# Antibody Fv variants against a Parcubacteria protein

The target is a Parcubacteria group protein annotated as containing a tetrapyrrole biosynthesis glutamyl-tRNA reductase dimerisation domain. The sequence used here may cover only one domain. The site is mostly helical, with a few loop residues, and mixes hydrophobic, polar and charged side chains.

Target sequence: MTQNSDLLKKNILVELGLQDLAHERQLELLNKMSDLIQKRVLLRVIKSLSVAEKEEFDKLLGKENPQEIYRYLIAKVPNIEEITDEEVINFKEEIIEHVKSLNF

Starting Fv: VH: EVQLVESGAEVKKPGSSVKVSCKASGDTSRRYIISWVRQAPGQGLEWMGGIDLIFGVINYAQKFQGRVTITADESTSTAYMELSSLRSEDTAVYYCARSDLFFFGSGTYYIDDAVWGQGTTVTVSS VL: QSALTQPASVSGSLGQSVTISCTGSSSDFGSNVYISWYQQHPGKAPNLMIYDTYRQSGVSNRFSGSKSGNTASLTISGLQAEDEADYYCSSFSLLSPEVFGGGTKLTVL

Predicted complex (target, then binder):
């Protein structure tokens, strides 16, 4: 009876058996995982924008202000928090399942 | 809108433990970090550890490794920090802080201002 | 990681500008590491003013942050009496220990 919120709280490094790596290596892996999740979220978000909204978003990206970017996205993509939560869960499930398949 | 309320002041003897609670109210964000920071009288801020609710990772400052335990209870929206084997040098104000995060571009960003609890004074004396 | 170095105190007169420095190691200023600035008035919890170079909600545009090499700077222009406080820099990465500077006491003359 595990809920989706419980998956967000599991320590991914323990699930992958990587908790004994040097701290610097653990941080590098988590940063790469964060980067991959962000790219997946961005792809879903961009697909939900109209042509005009994509043009507005491109101009906003040029300013490189995360508060303005966030405010734009929550206004145009009201379920962005759900999308992000889904991609975090999906990514974690995918890499855990992949590791399990390698271990038979 | 998020508010953090910490448990009340504590007076402890050397060698004992203290467990400080940090209860959140208000916002529904699920991507955040809880940090624990202490400040001894007349001294600066000292990070003790934190929990990343995104990946489930807990980090402790090396100085406190083995003495500090950070936990969270989602059903009560409460985080805990327990410091064991207390010494007189552990007399300080203990803060919890929460940062709600937004992933975008090449980094992770605070969405709004970080929120701090009011602080819990822990006094360790014989 | 090494501690971030701040001057113990700085001072300025009303209406002037002051700059508080924060210097660390290359790991304190590496990729995906962000320098933040906190303001703390006596008896109160710290308040986040600047995350990287972004002012937080409600923070006056008199406050600005910059970063070059292994040094970050907080500049406060048009000094006001309420700016008298302790200021801390910190280096933040999502998944690593946060490092605080020793703090700088700002005195407004």
């Amino acid at each position: 009876m595990t809920q989706n919120s419980d998956l967000l709280k599991k320590n991914i490094l323990v699930e992958l058996g990587l908790q004994d790596l040097a701290h610097e290596r653990q941080l590098e892996l988590l940063n790469k995982m964060s980067d991959l999740i962000q790219k997946r979220v961005l792809l879903r978000v961009i697909k939900s924008l109209s042509v005009a909204e994509k043009e507005e978003f491109d101009k906003l990206l040029g300013k490189e202000n995360p508060q303005e970017i966030y405010r734009y996205l929550i206004a145009k993509v009201p379920n962005i928090e759900e999308i992000t939560d889904e991609e975090v869960i999906n990514f974690k499930e995918e890499i855990i399942e992949h590791v399990k398949s390698l271990n038979f | 809108e998020v508010q953090l309320v910490e448990s009340g002041a504590e007076v402890k003897k050397p060698g004992s433990s203290v467990k400080v609670s940090c209860k959140a109210s208000g916002d529904t964000s699920r991507r955040y970090i809880i940090s624990w920071v202490r400040q001894a009288p007349g001294q600066g801020l000292e990070w003790m550890g934190g929990i990343d609710l995104i990946f489930g990772v807990i980090n402790y400052a090396q100085k406190f490794q083995g003495r500090v335990t950070i936990t969270a209870d989602e059903s009560t929206s409460t985080a805990y920090m327990e410091l064991s084997s207390l010494r007189s040098e552990d007399t300080a104000v203990y803060y919890c802080a929460r940062s709600d995060l937004f992933f975008f571009g090449s980094g992770t960003y605070y969405i709004d201002d970080a929120v701090w609890g009011q602080g819990t004074t822990v006094t360790v004396s014989s | 990681q090494s501690a971030l170095t701040q001057p113990a105190s700085v001072s300025g007169s009303l209406g002037q500008s002051v700059t508080i420095s924060c210097t660390g190691s290359s790991s304190d200023f590496g990729s995906n590491v962000y320098i933040s600035w906190y303001q703390q008035h006596p008896g109160k919890a710290p308040n986040l003013m600047i995350y990287d170079t972004y002012r937080q909600s409600g923070v006056s545009n008199r406050f600005s942050g910059s970063k070059s090499g292994n040094t970050a700077s907080l500049t406060i222009s048009g000094l006001q009496a309420e700016d008298e406080a302790d200021y801390y820099c910190s280096s933040f990465s999502l998944l690593s220990p946060e490092v605080f500077g020793g703090g700088t006491k700002l005195t407004v003359l």

Every structure and binding outcome below comes from computational prediction, not from measurement. Numbering runs sequentially along each chain instead of following an antibody scheme, and binder residues are marked VH or VL. Each design is built on and compared with the current lead, initially the starting Fv.

## VH Gly107→Ala

The model predicts impaired binding for VH Gly107→Ala. The edit adds a methyl group to CDR-H3 and restricts its backbone. Neither this design nor the starting Fv docks reliably, so contacts cannot explain the result. Glycine stays.

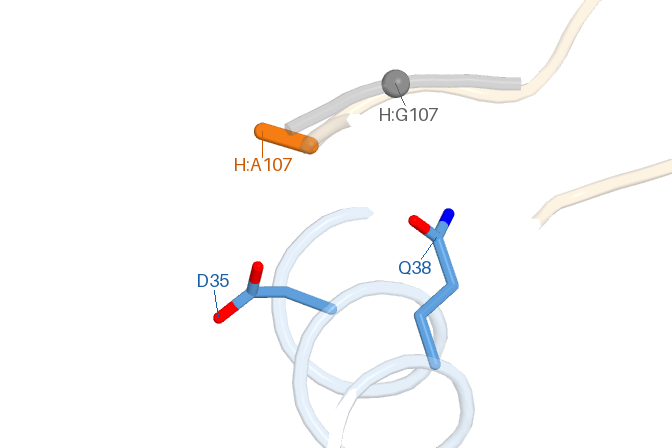
VH Gly107→Ala near target Asp35 and Gln38, with the old residue in gray, the new one in orange and target residues in blue. These views use one predicted model apiece and draw its polar contacts as dashes; the text counts only contacts that most of the models share.

## VH Phe55→Leu

The predicted grip of the VH Phe55→Leu variant loosens. A smaller aliphatic side chain replaces an aromatic ring in CDR-H2, but the placement on the target is uncertain before and after, so no particular contact can be blamed. The edit is dropped.

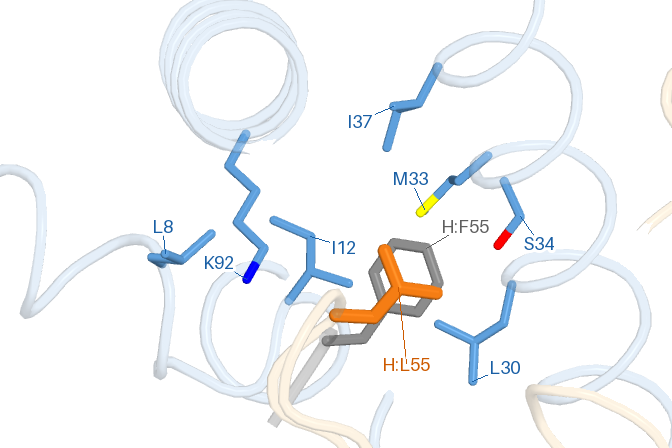
VH Phe55→Leu among target Ile12, Leu30, Met33, Ile37 and Lys92.

## VL Leu95→Phe

For VL Leu95→Phe, the computed verdict is a greatly improved binder. The Fv now takes a well-defined position, with the new CDR-L3 ring against target Leu30. A broad, rigid ring plausibly covers this hydrophobic side chain better than leucine does. This design becomes the current lead.

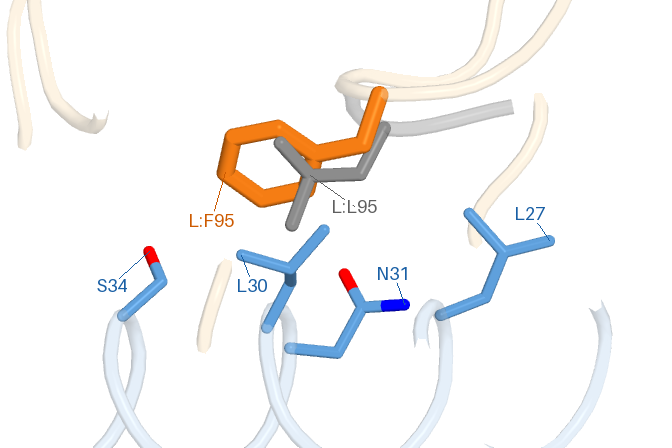
VL Leu95→Phe beside target Leu27, Leu30, Asn31 and Ser34.

## VH Phe103→Leu/Tyr109→Asn

Predicted affinity after VH Phe103→Leu/Tyr109→Asn stays about level with the current lead. Leucine rests against target Gln38, as the phenylalanine does. Asparagine gives up the tyrosine's hydrogen bond to target Ser34 and only grazes target Gln38, while the VH Gly107 backbone loses its bond to target Asp35. These bonds may contribute little, although the edits could also offset each other. Neither is kept.

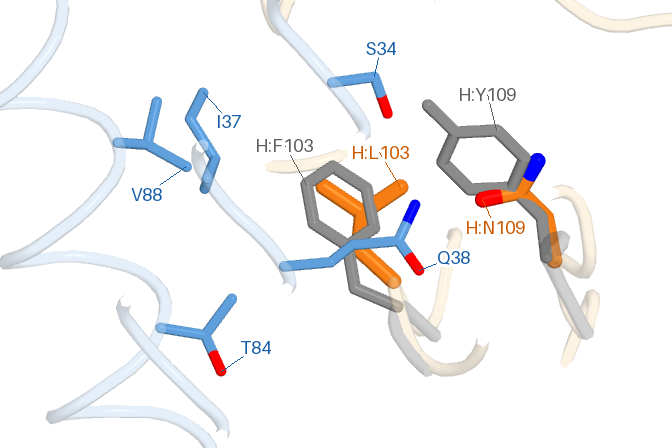
VH Phe103→Leu/Tyr109→Asn with target Ser34, Ile37, Gln38, Thr84 and Val88.

## VH Ile54→Thr/Tyr110→Phe

Modelling of VH Ile54→Thr/Tyr110→Phe indicates impaired binding. Threonine preserves the backbone hydrogen bond to target Lys92 and adds contact with target Val88. Phenylalanine stays against target Pro66 and Gln67, but loses the hydrogen bond to that glutamine and the packing with target Tyr70. Elsewhere, VL Phe95 gains contact with target Asn31. The missing hydroxyl is a plausible cost, but its effect cannot be separated from that of the threonine. Both edits are dropped.

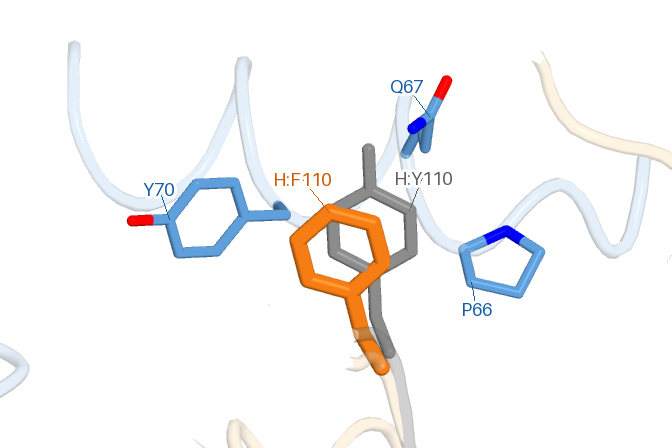
VH Tyr110→Phe beside target Pro66, Gln67 and Tyr70.

## VL Phe95→Val

With VL Phe95→Val, the modelled grip loosens. Valine touches target Gln26 and Leu27 as well as the ring's partner, target Leu30. However, VH Phe55 loses contact with target Lys92, and the hydrogen bonds from VH Gly107 to target Asp35 and from VH Tyr110 to target Gln67 disappear. The smaller side chain may seat the whole Fv less well. Phenylalanine stays.

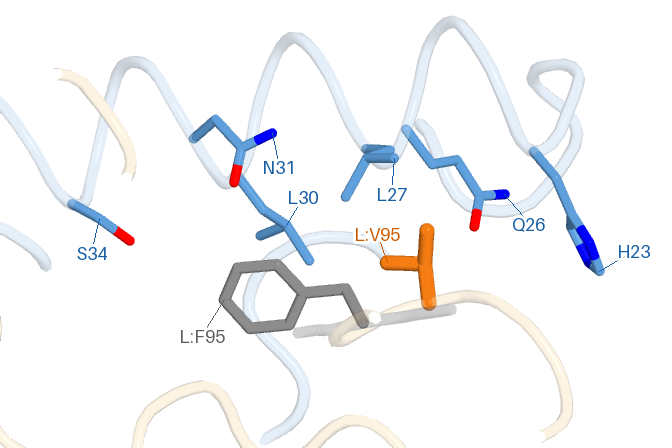
VL Phe95→Val near target Gln26, Leu27, Leu30 and Asn31.

## VH Tyr109→Phe

The predicted verdict on VH Tyr109→Phe is a roughly equivalent binder. Removing the hydroxyl replaces a hydrogen bond to target Ser34 with packing against the same residue. As with the asparagine design, this suggests the bond is dispensable. The current lead is unchanged.

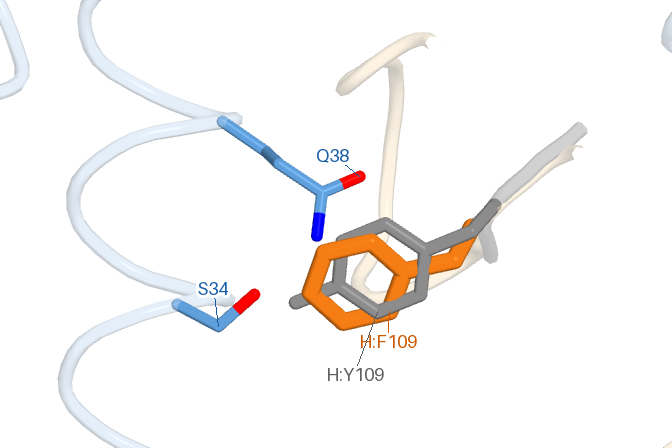
VH Tyr109→Phe beside target Ser34 and Gln38.

## VH Arg30→Tyr/VL Tyr54→Leu

Computed affinity decreases following VH Arg30→Tyr/VL Tyr54→Leu. In CDR-H1, tyrosine keeps the arginine's contact with target Asp85 but removes a positive charge beside that acid. In CDR-L2, leucine still meets target Pro66 but no longer reaches target Gln67. Either change could account for the decline, and neither is carried forward.

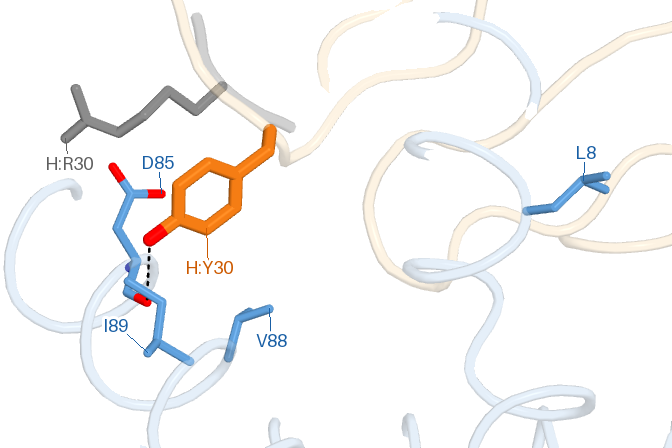
VH Arg30→Tyr with target Leu8, Asp85, Val88 and Ile89.

## VH Val57→Gly

The model reports severely impaired binding for VH Val57→Gly. Valine lies against target Leu30, whereas the glycine variant cannot be placed with confidence. Glycine removes the hydrophobic side chain and may also make CDR-H2 too flexible. Valine is retained.

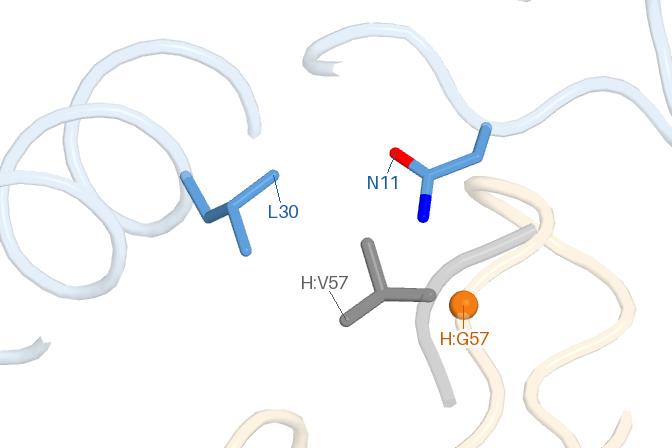
VH Val57→Gly near target Asn11 and Leu30.

## VH Phe55→Asn

The grip of the VH Phe55→Asn variant is predicted to loosen sharply. In the current lead, the phenylalanine nestles among target Ile12, Leu30, Met33, Ser34, Ile37 and Lys92, and forms a backbone-to-backbone hydrogen bond with target Ile12. With asparagine, no dependable complex emerges. A small polar amide is probably a poor match for this largely hydrophobic pocket, and the edit is dropped.

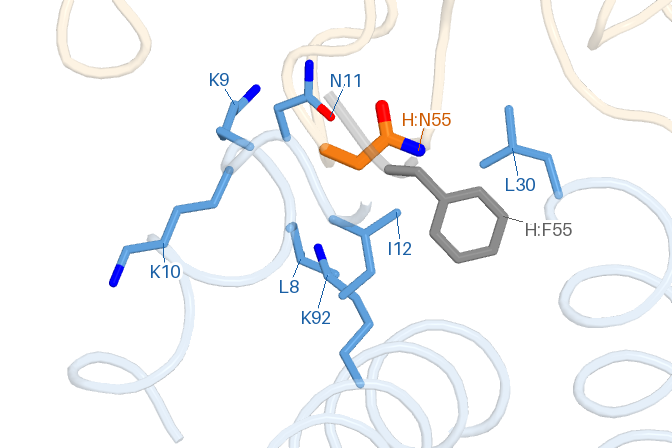
VH Phe55→Asn, laid onto the current lead's pose, near target Asn11, Ile12, Leu30 and Lys92.

## VH Phe55→Ile

For VH Phe55→Ile, the modelled verdict is a greatly impaired binder. The defined fit around target Ile12, Met33 and Ile37 gives way to an uncertain placement. Hydrophobicity alone seems insufficient, perhaps because isoleucine branches near the backbone and lacks the ring's reach. The current lead stands.

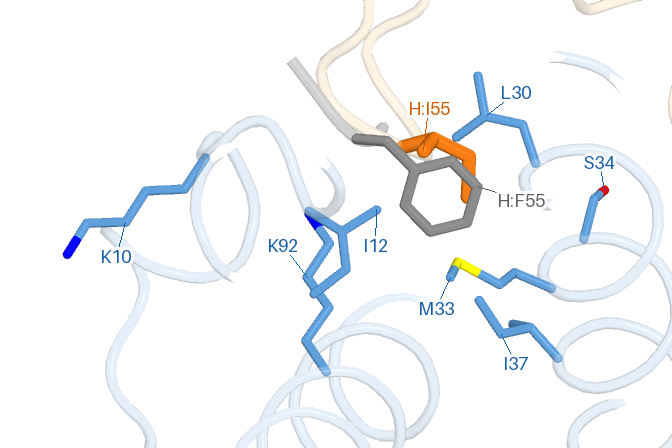
VH Phe55→Ile among target Ile12, Leu30, Met33, Ile37 and Lys92.

## VH Phe55→Val

Expected affinity falls steeply after VH Phe55→Val. Valine offers still less bulk for the pocket that the ring occupies, and docking is again unreliable. Together with leucine, asparagine and isoleucine, it points to a need for phenylalanine's size and flat shape. The edit is not kept.

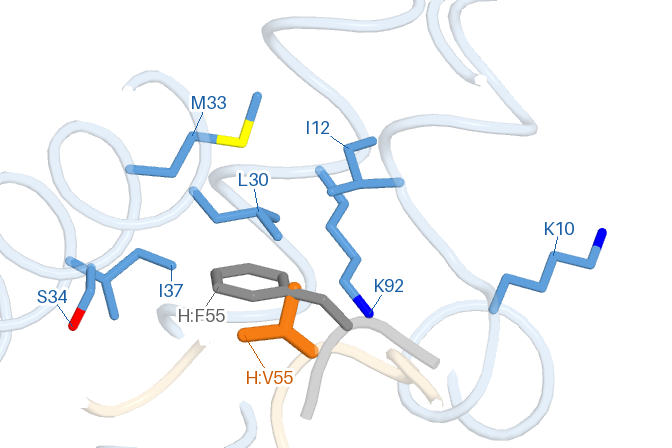
VH Phe55→Val among target Ile12, Leu30, Met33, Ile37 and Lys92.

## VH Leu53→Ser

The model predicts improved binding for VH Leu53→Ser. Neither residue makes a consistent target contact from this CDR-H2 position, and the differences appear in CDR-H3. VH Phe104 leaves target Pro66 and engages target Leu42, Phe57 and Leu73. The hydrogen bonds from VH Gly107 to target Asp35 and from VH Tyr109 to target Ser34 are lost.

The smaller, polar serine may act indirectly, letting the loops settle so that VH Phe104 buries itself among hydrophobic side chains. This design becomes the current lead, with VL Phe95 carried along.

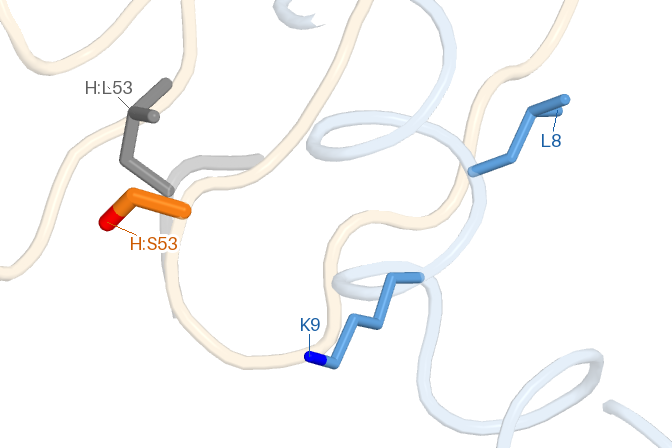
VH Leu53→Ser near target Leu8 and Lys9.

## VH Tyr109→Phe/Asp113→Glu

The computed grip tightens with VH Tyr109→Phe/Asp113→Glu. In the current lead, the tyrosine only brushes target Pro66, and its replacement has no persistent partner. Neither acid at VH position 113 holds a target contact, so the contacts do not explain the gain. VH Tyr109→Phe alone is about neutral on an earlier lead, but the different background prevents crediting the glutamate. Both edits enter the current lead.

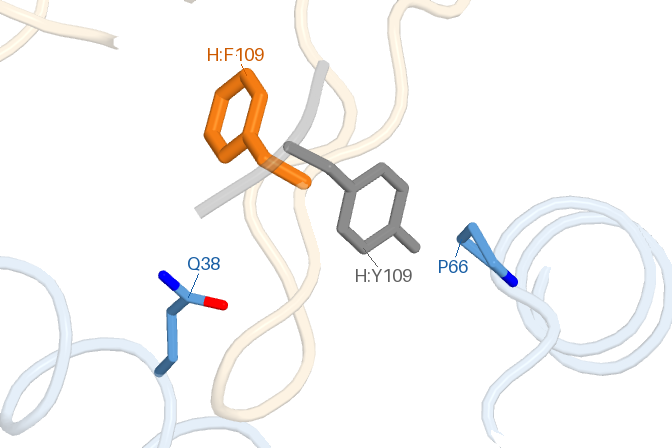
VH Tyr109→Phe near target Gln38 and Pro66.

## VH Asp112→Pro

The verdict predicted for VH Asp112→Pro is an impaired binder. Aspartate packs against and hydrogen-bonds to target Tyr70, despite lying near the like charge of target Glu81. Proline loses these contacts, and the pose shifts. VH Phe102 leaves target Leu73 and Ile80, and the salt bridge between framework VH Glu74 and target Lys10 breaks.

In exchange, VH Phe104 meets target Tyr70, VH Phe109 meets target Pro66, and VL Tyr51 hydrogen-bonds to target Gln67. These gains and any relief of charge repulsion apparently fail to compensate, possibly because proline also constrains CDR-H3. Aspartate stays.

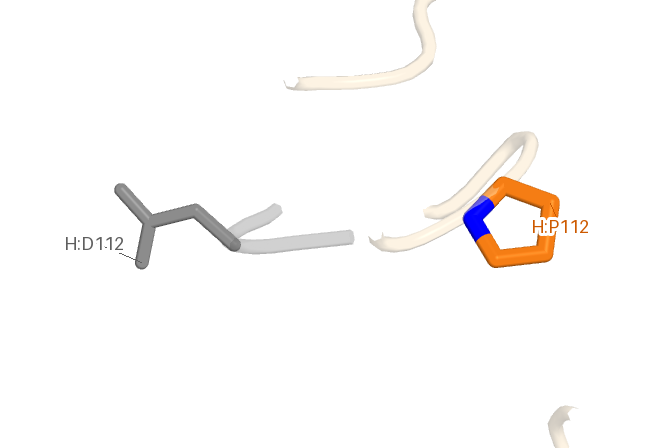
VH Asp112→Pro, with the current lead laid onto the new pose and no target residue close enough to draw.

## VL Phe95→Leu

Relative to the current lead, predicted affinity decreases with VL Phe95→Leu, which restores the starting residue. Leucine keeps contact with target Leu30 and adds target Asn31. VH Arg31 gains a hydrogen bond to the backbone of target Glu81, and VH Ile54 meets target Val88. However, VH Glu74 loses its salt bridge to target Lys10, and VH Phe55 separates from target Lys92, as it does with VL Val95. The ring may therefore help position the wider interface, and it is retained.

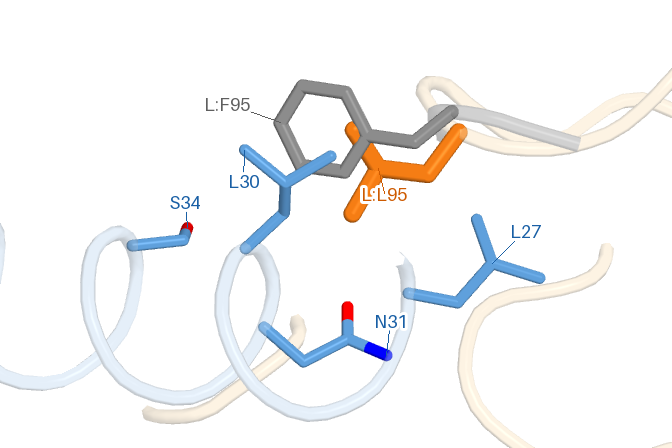
VL Phe95→Leu beside target Leu27, Leu30, Asn31 and Ser34.

## The resulting Fv

The best design of the series carries VH Leu53→Ser/Tyr109→Phe/Asp113→Glu and VL Leu95→Phe. It is predicted to bind far better than the starting Fv, and its interface is modelled with confidence.

Final Fv: VH: EVQLVESGAEVKKPGSSVKVSCKASGDTSRRYIISWVRQAPGQGLEWMGGIDSIFGVINYAQKFQGRVTITADESTSTAYMELSSLRSEDTAVYYCARSDLFFFGSGTFYIDEAVWGQGTTVTVSS VL: QSALTQPASVSGSLGQSVTISCTGSSSDFGSNVYISWYQQHPGKAPNLMIYDTYRQSGVSNRFSGSKSGNTASLTISGLQAEDEADYYCSSFSLFSPEVFGGGTKLTVL

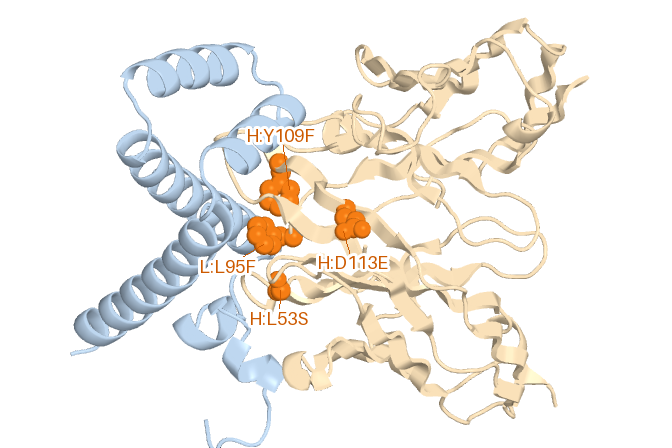
The whole final complex, with the target in pale blue, the binder in pale orange and side chains that differ from the start as orange spheres.

## What this target wants from a binder

The predictions favor aromatic rings on the target's hydrophobic surfaces. The clearest case is VH Phe55, in the pocket formed around target Ile12, Leu30, Met33 and Ile37. VH Val57 and VL Phe95 also converge on target Leu30, where the former appears to need its hydrophobic side chain and the latter its ring. In CDR-H3, VH Phe104 sits among target Val41, Leu42, Val45, Phe57, Ile69 and Leu73, while VH Phe102 covers target Tyr70, Leu73 and Ile80. Their importance is inferred from contacts, since neither is edited.

Polar contacts complete the interface. VH Asp112 and Tyr110 hydrogen-bond to target Tyr70 and Gln67, respectively. Salt bridges, not tested directly, link VH Arg31 to target Glu81 and Asp85, and VH Glu74 to target Lys10. Away from direct contact, the predictions prefer serine to leucine at VH position 53 and favor VH Phe109 and Glu113 as a pair. VH positions 103 and 109 appear comparatively tolerant.

The predictions argue against smaller, nonaromatic residues at VH position 55 or VL position 95, glycine at VH position 57 and proline at VH position 112. They also disfavor VH Ile54→Thr/Tyr110→Phe and VH Arg30→Tyr/VL Tyr54→Leu, although the responsible edit in each pair remains unresolved.